A phenylalanine stood out from a helical face of the target, the pentacotripeptide-repeat region of a PRORP domain-containing protein from Selaginella moellendorffii. The starting design, a 66-residue minibinder, laid its second and third helices around that ring. All structures and outcomes here were computed, and none was checked by experiment.

Target: MVVAYAEKGHISEARRLFQTVPRQESLSWSFVVVAYSFIGAGREALEEFYRVDLEGIKLDSVMFCRILHACSHTGLVDEALYFFSVMVERGVAVEQEHYNCIVDILGRAGRLEEAEEVLNSLPSLAPHLAGWQSLLSSCKIQADARRGARAALRVIQSSPGCSSGYSLLANVLKFSSS

Starting binder: SEEELEEKKVEEAKKKAKELASKGDEIDFDDIFDEFFEILQKFPQPRKIELVKFMHKLLKEELKNR

A model of the two together, with the target as the first chain:
């Protein structure tokens, strides 16, 4: 809408519409939430995020990506899940990067069932190869063979040429037949 | 003394944070953050939190000047 509106010669009107949420204020609050998340200060990150909500500041998809990535870096699992749930509830567009962050966070925390549930709950779009590969990696590290086999099948379904999925599946099938 | 060295490091970090905050409009978020994060890594957790609060104050001040 905004782009089409600007293309019809309403550039000044488009600029006014963009000024409904000050960029500087959004940057200030998101910077602090990301900073707290990157240093592992989960309580402080949640408190500042709550203030973002109280101030009526709307964070976009890019800002949520920064927050989730920071949480992944420091292992702020419950905080990341909360931020993601708010993102979804507010109708902010969820991209592959957000799902990858959540799956990686859950996988590294050993919450493999939850990571698989996230991947299984994705929209009807084609399964996300990177997310299933992340789960597969976590399953290998944590010796979750049954879940790893399921993840490998999903990797194969998403990208038949991906050798890592075929190798795992072949090993599982050979072991179980002996 | 070790306490004097620590305070000098904190004051240097605050000076750099002030420079970064003044650039917030003109430079990409990720670039400003990366420089600030490198500063934070030099300090223990209570000082990291102190510096984040300081940076927040600086960014709020920049908003008021607009």
């Amino acid at each position: 809408m905004v782009v089409a509106y600007a293309e019809k010669g309403h550039i000044s009107e488009a600029r006014r519409l963009f000024q409904t949420v000050p960029r500087q204020e959004s940057l200030s609050w998101s910077f602090v939430v990301v900073a707290y998340s990157f240093i592992g200060a989960g309580r402080e990150a949640l408190e500042e995020f709550y203030r973002v909500d109280l101030e009526g500041i709307k964070l976009d998809s890019v800002m949520f990506c920064r927050i989730l990535h920071a949480c992944s870096h420091t292992g702020l699992v419950d905080e990341a899940l909360y931020f993601f749930s708010v993102m979804v509830e507010r109708g902010v567009a969820v991209e592959q990067e957000h799902y990858n962050c959540i799956v990686d966070i859950l996988g590294r925390a050993g919450r493999l069932e939850e990571a698989e549930e996230v991947l299984n709950s994705l929209p009807s779009l084609a399964p996300h190869l990177a997310g299933w590969q992340s789960l597969l990696s976590s399953c290998k590290i944590q010796a979750d063979a049954r879940r790893g086999a399921r993840a490998a099948l999903r990797v194969i379904q998403s990208s038949p040429g991906c050798s890592s999925g075929y190798s795992l599946l072949a090993n599982v099938l050979k072991f179980s037949s002996s | 003394s070790e306490e004097e060295l620590e305070e000098k490091k904190v004051e240097e970090a605050k000076k750099k944070a002030k420079e970064l905050a003044s650039k917030g409009d003109e430079i990409d978020f990720d670039d400003i953050f990366d420089e600030f994060f490198e500063i934070l890594q030099k300090f223990p957790q209570p000082r990291k939190i102190e510096l984040v609060k300081f940076m927040h104050k600086l960014l709020k001040e920049e908003l008021k000047n607009r």

Each variant was built on the best design so far, the template, and compared with it. The first carried F29→Y in helix 2, where the binder's phenylalanine lay against target L27, S30, V34, R66 and the central ring, F31. Predicted affinity was essentially unchanged, so the template stayed. The tyrosine kept only target L27 and R66, and its hydroxyl found no hydrogen-bond partner.

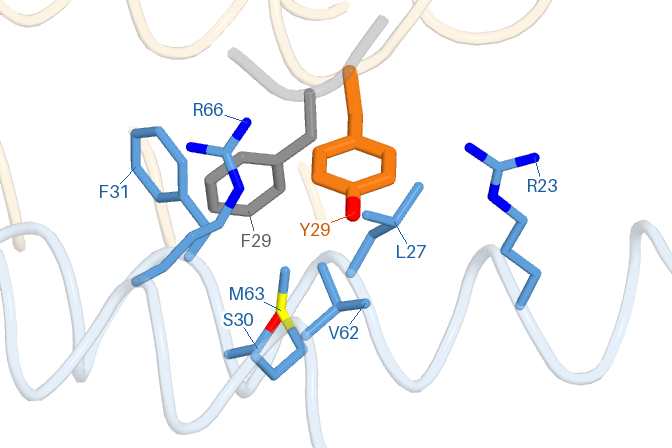
Binder F29→Y near target L27, F31 and R66, with the old side chain gray, the new one orange and target residues blue. Only one of the repeated predictions is pictured each time, with dashes for its possible hydrogen bonds; some don't hold up in repeat predictions, and the text doesn't count them.

D25→S shortened a binder loop residue that hydrogen-bonded to target Q24. The variant came out level in the prediction and was not kept. Serine made no lasting contact, which suggested that the aspartate's bond had been worth little.

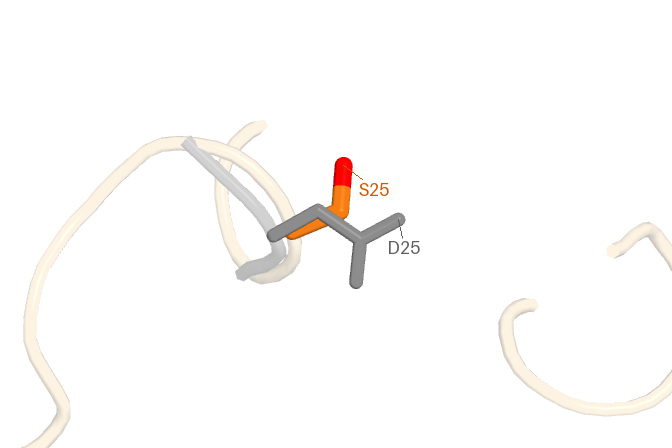
Binder D25→S, with the old binder laid onto the new pose and no target residue near enough to draw.

V52→F/L63→S changed helix 3, where V52 sat against target A35 and Y36, and L63 against target Q24 and E25. This was a far poorer predicted binder. It could not be placed reliably on the target, so there were no new contacts to read; added bulk at 52 or lost packing at 63 could have been responsible.

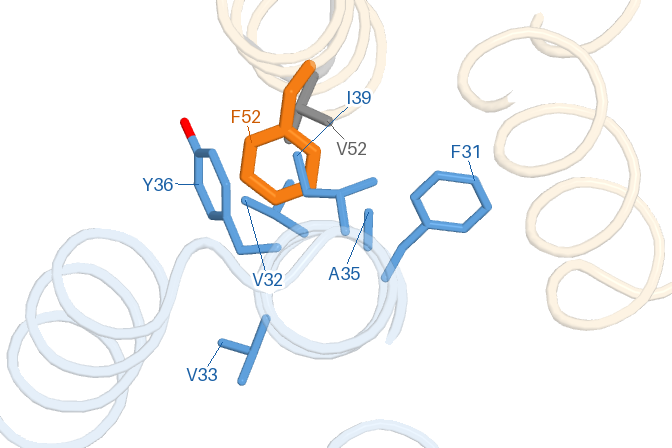
Binder V52→F, laid onto the earlier pose, among target V32, A35, Y36 and I39.

E35→K reversed a charge on helix 2, at a position with no consistent target contact. Predicted affinity increased, and this became the template. The lysine made no regular contact either, but the binder shifted: its F37 reached target F31 and A35, and its H56 reached target S28, while its F29 left target S30, F31 and R66. The benefit was presumably indirect, as the contacts did not explain it.

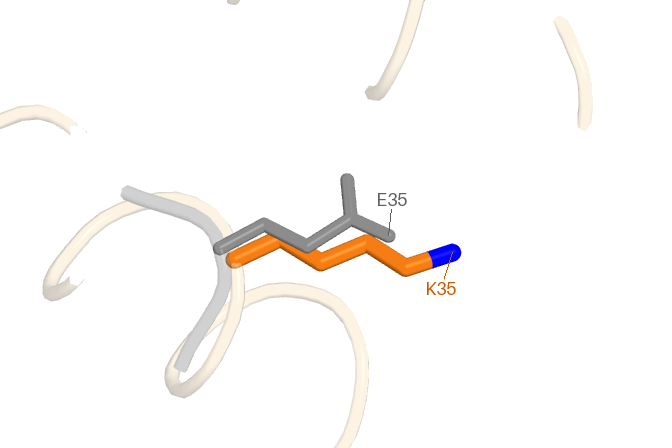
Binder E35→K, with no target residue close enough to show.

In A21→V/F29→Y, the helix 1 alanine had no steady partner on the target, and binder F29 by now touched only target L27. The pair came out ahead in the prediction, and both were carried forward. V21 stayed out of the interface, but in a shifted pose Y29 hydrogen-bonded to the backbone and side chain of target Q24 and lay against L27, S28 and F31. Binder I32 and F33 also regained target F31 and F38, respectively. The tyrosine was a tempting explanation, but it had been neutral earlier and V21 was never tried alone, so the credit could not be divided.

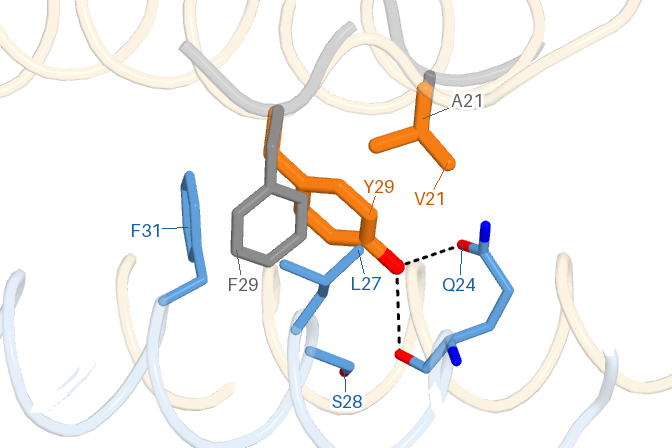
Binder A21→V/F29→Y with target Q24, L27, S28 and F31, the old binder laid onto the new pose.

L40→I altered a helix 2 leucine that only grazed target I39. Predicted affinity held steady, and the template kept leucine. Isoleucine brushed the same residue, as might be expected of a side chain so similar in size and character.

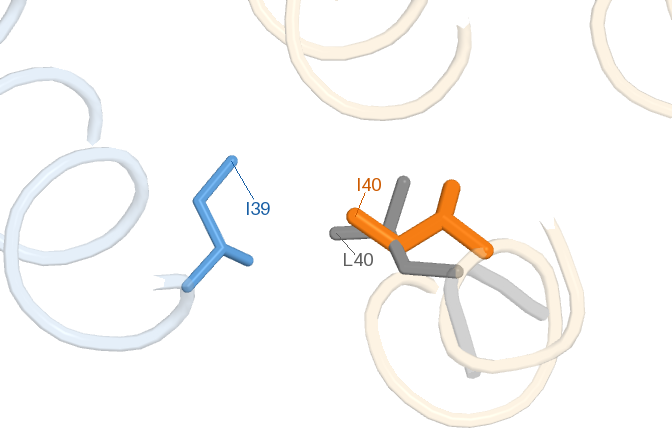
Binder L40→I beside target I39.

F37→L/L59→R replaced a helix 2 ring resting on target F38 and a helix 3 leucine resting on target F31. Predicted affinity decreased sharply, and the pair was dropped. No dependable pose emerged. A charged arginine against an aromatic, hydrophobic patch was a plausible cause, though this variant alone could not separate the substitutions.

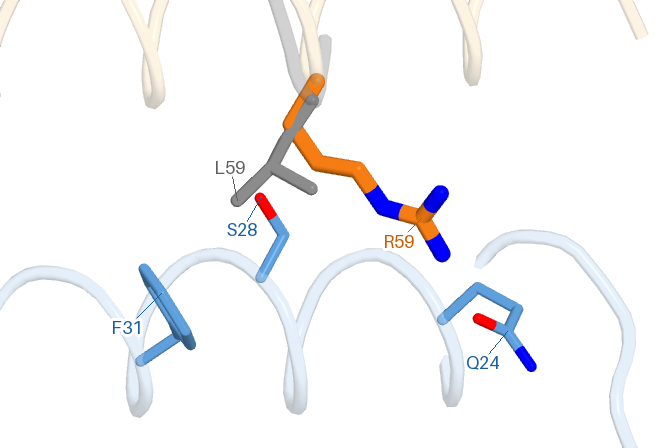
Binder L59→R, laid onto the earlier pose, near target Q24, S28 and F31.

F37→L then came by itself, again replacing the ring that met target F38. It was a better predicted binder and became the template. Leucine kept that contact, and nothing in the contacts showed why it was preferred. The result did point to L59→R as the likely source of the preceding loss.

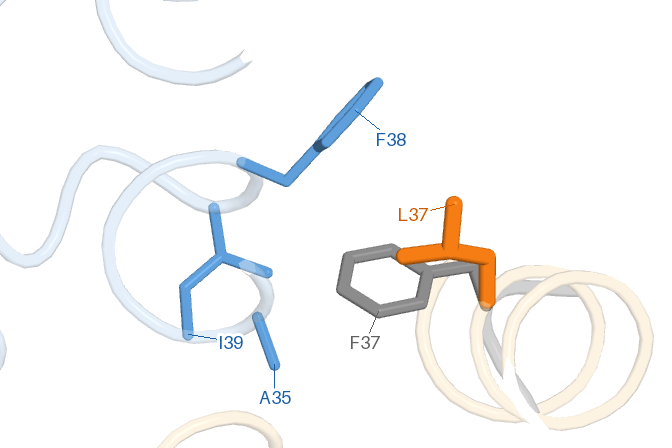
Binder F37→L with target A35, F38 and I39.

Y29→L removed the binder tyrosine that bonded to target Q24 and covered L27, S28 and F31. The variant came out behind in the prediction. Leucine still touched target L27 and F31, but the bonds to Q24 were gone, as was a more distant one from binder H56 to target E48. In this pose, hydrophobic contact alone seemed a poor replacement for a ring tipped with a hydroxyl.

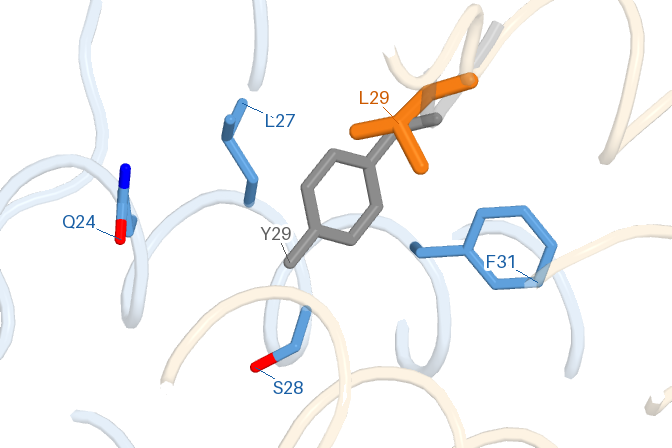
Binder Y29→L against target Q24, L27, S28 and F31.

L40→F put a ring where the binder's leucine lightly touched target I39. The result was a much poorer predicted binder. Phenylalanine found no stable target contact, and binder I32 lost target F31. The larger side chain may have disturbed the binder's own helix packing, but these small contact changes hardly accounted for the size of the loss.

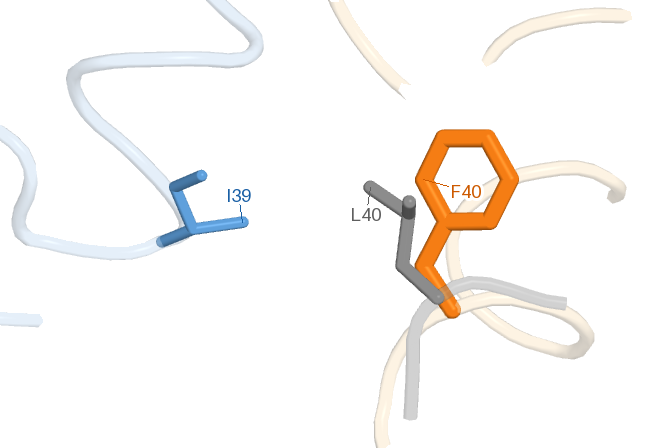
Binder L40→F near target I39.

E26→M/F36→I changed a loop glutamate that skimmed target Q24 and a helix 2 ring that leaned on target F31. Predicted affinity decreased. Methionine had no regular partner, while isoleucine still met target F31. The pose moved, giving binder D34 a salt bridge to target R66 but costing binder Y29 its bonds to target Q24. That trade may have been unfavorable, whichever substitution drove it.

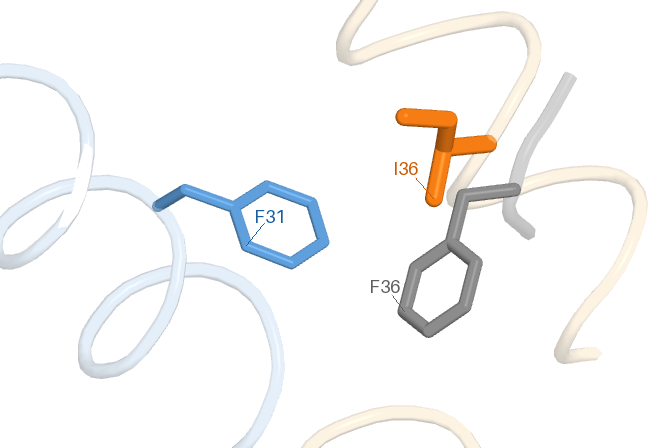
Binder F36→I against target F31.

V52→F, this time alone, enlarged the binder valine facing target A35 and Y36. It fell far behind in the prediction. The ring added contacts with target V32 and I39, but binder I32 lost target F31, binder F33 lost target V34, and binder Y29 lost its bond to the target Q24 side chain. The bulk probably wedged helix 2 out of its seat, and it might have sufficed to explain the earlier result with L63→S.

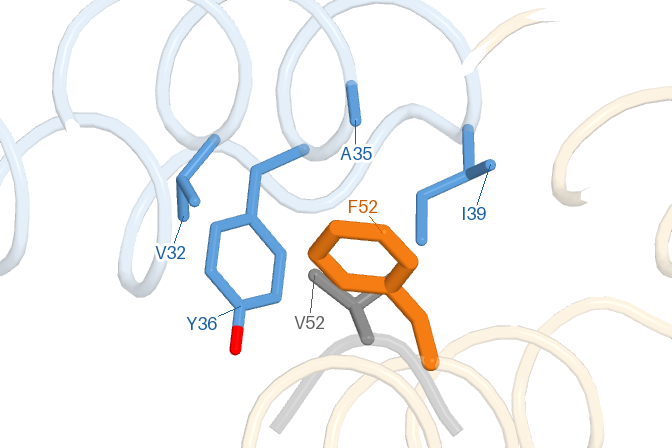
Binder V52→F among target V32, A35, Y36 and I39.

D30→Q neutralized the helix 2 aspartate that formed a salt bridge with target R66. A large decrease in predicted affinity followed. Glutamine lay against target R15 instead, and binder Y29 lost its hold on target Q24 and S28. The charge pair had apparently helped keep this end of the helix in register.

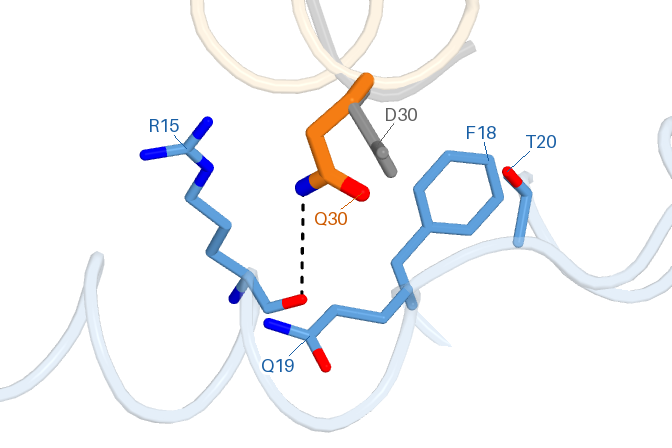
Binder D30→Q near target R15, F18, Q19 and T20, with the old binder laid onto the new pose.

E26→Q/L63→H replaced the loop glutamate at the fringe of target Q24 and the helix 3 leucine lying along target Q24 and E25. This variant was a far poorer predicted binder. Glutamine made no sustained contact, and histidine kept only target E25. Binder Y29 lost target S28, F31 and the bond to the Q24 backbone, which new contacts with target R66 and F38 seemingly could not offset. Neither substitution was tested singly.

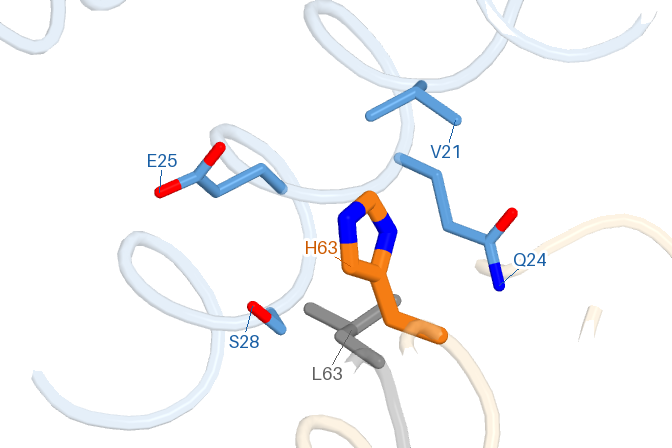
Binder L63→H with target V21, Q24, E25 and S28.

L37→Y returned a ring to the binder position where leucine rested on target F38. The prediction put it about even with the template, which was retained. Tyrosine kept target F38 and hydrogen-bonded to target H73, while binder H56 lost its bond to target E48, so gain and loss may have cancelled.

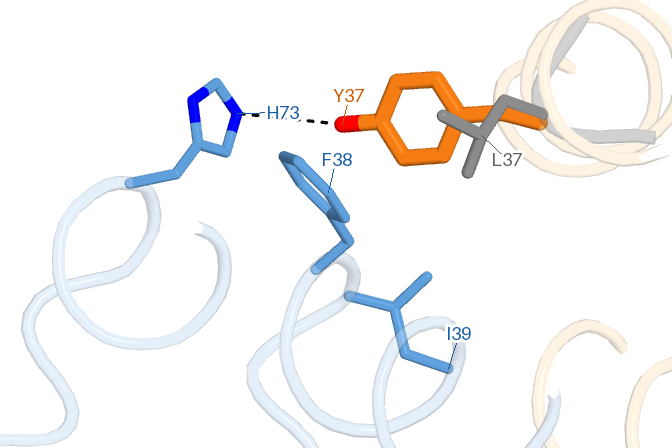
Binder L37→Y with target F38, I39 and H73.

The best design was therefore A21→V/F29→Y/E35→K/F37→L, a far better predicted binder than the start, with a confidently modelled interface.

Final binder: SEEELEEKKVEEAKKKAKELVSKGDEIDYDDIFDKFLEILQKFPQPRKIELVKFMHKLLKEELKNR

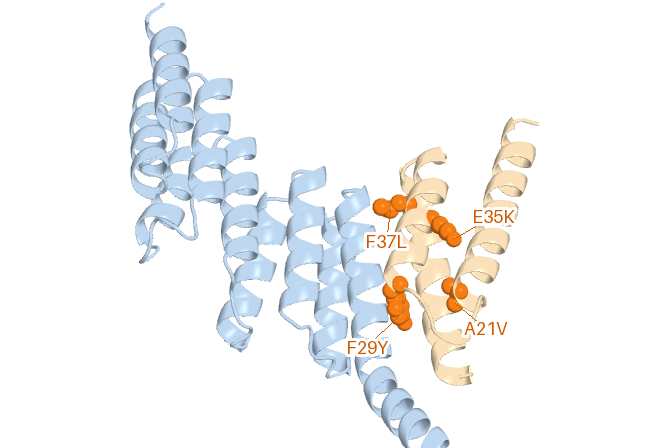
The final complex, with the target pale blue, the binder pale orange and side chains that differ from the start as orange spheres.

The predictions favored a hydrophobic collar around target F31, supplied by binder Y29, I32, F33, F36, M55 and L59, with F33 also spanning target V34, A35 and F38. At binder position 37, facing target F38, leucine did better than phenylalanine, and tyrosine about matched leucine. Helix 3 was best served by a small valine at 52 over target A35 and Y36, and it kept leucine at 63, although changes there came only in pairs. The favored polar anchors were a tyrosine at 29 reaching target Q24 and an acid at 30 paired with target R66; away from the interface, lysine was preferred to glutamate at binder position 35. The things to avoid in the binder were phenylalanine at 40 or 52, loss of the charge at 30 and, probably, arginine at 59. Several of the poorer predicted binders gained contacts elsewhere while loosening Y29 or the collar, so the predictions seemed to favor preserving that fit over touching more of the target.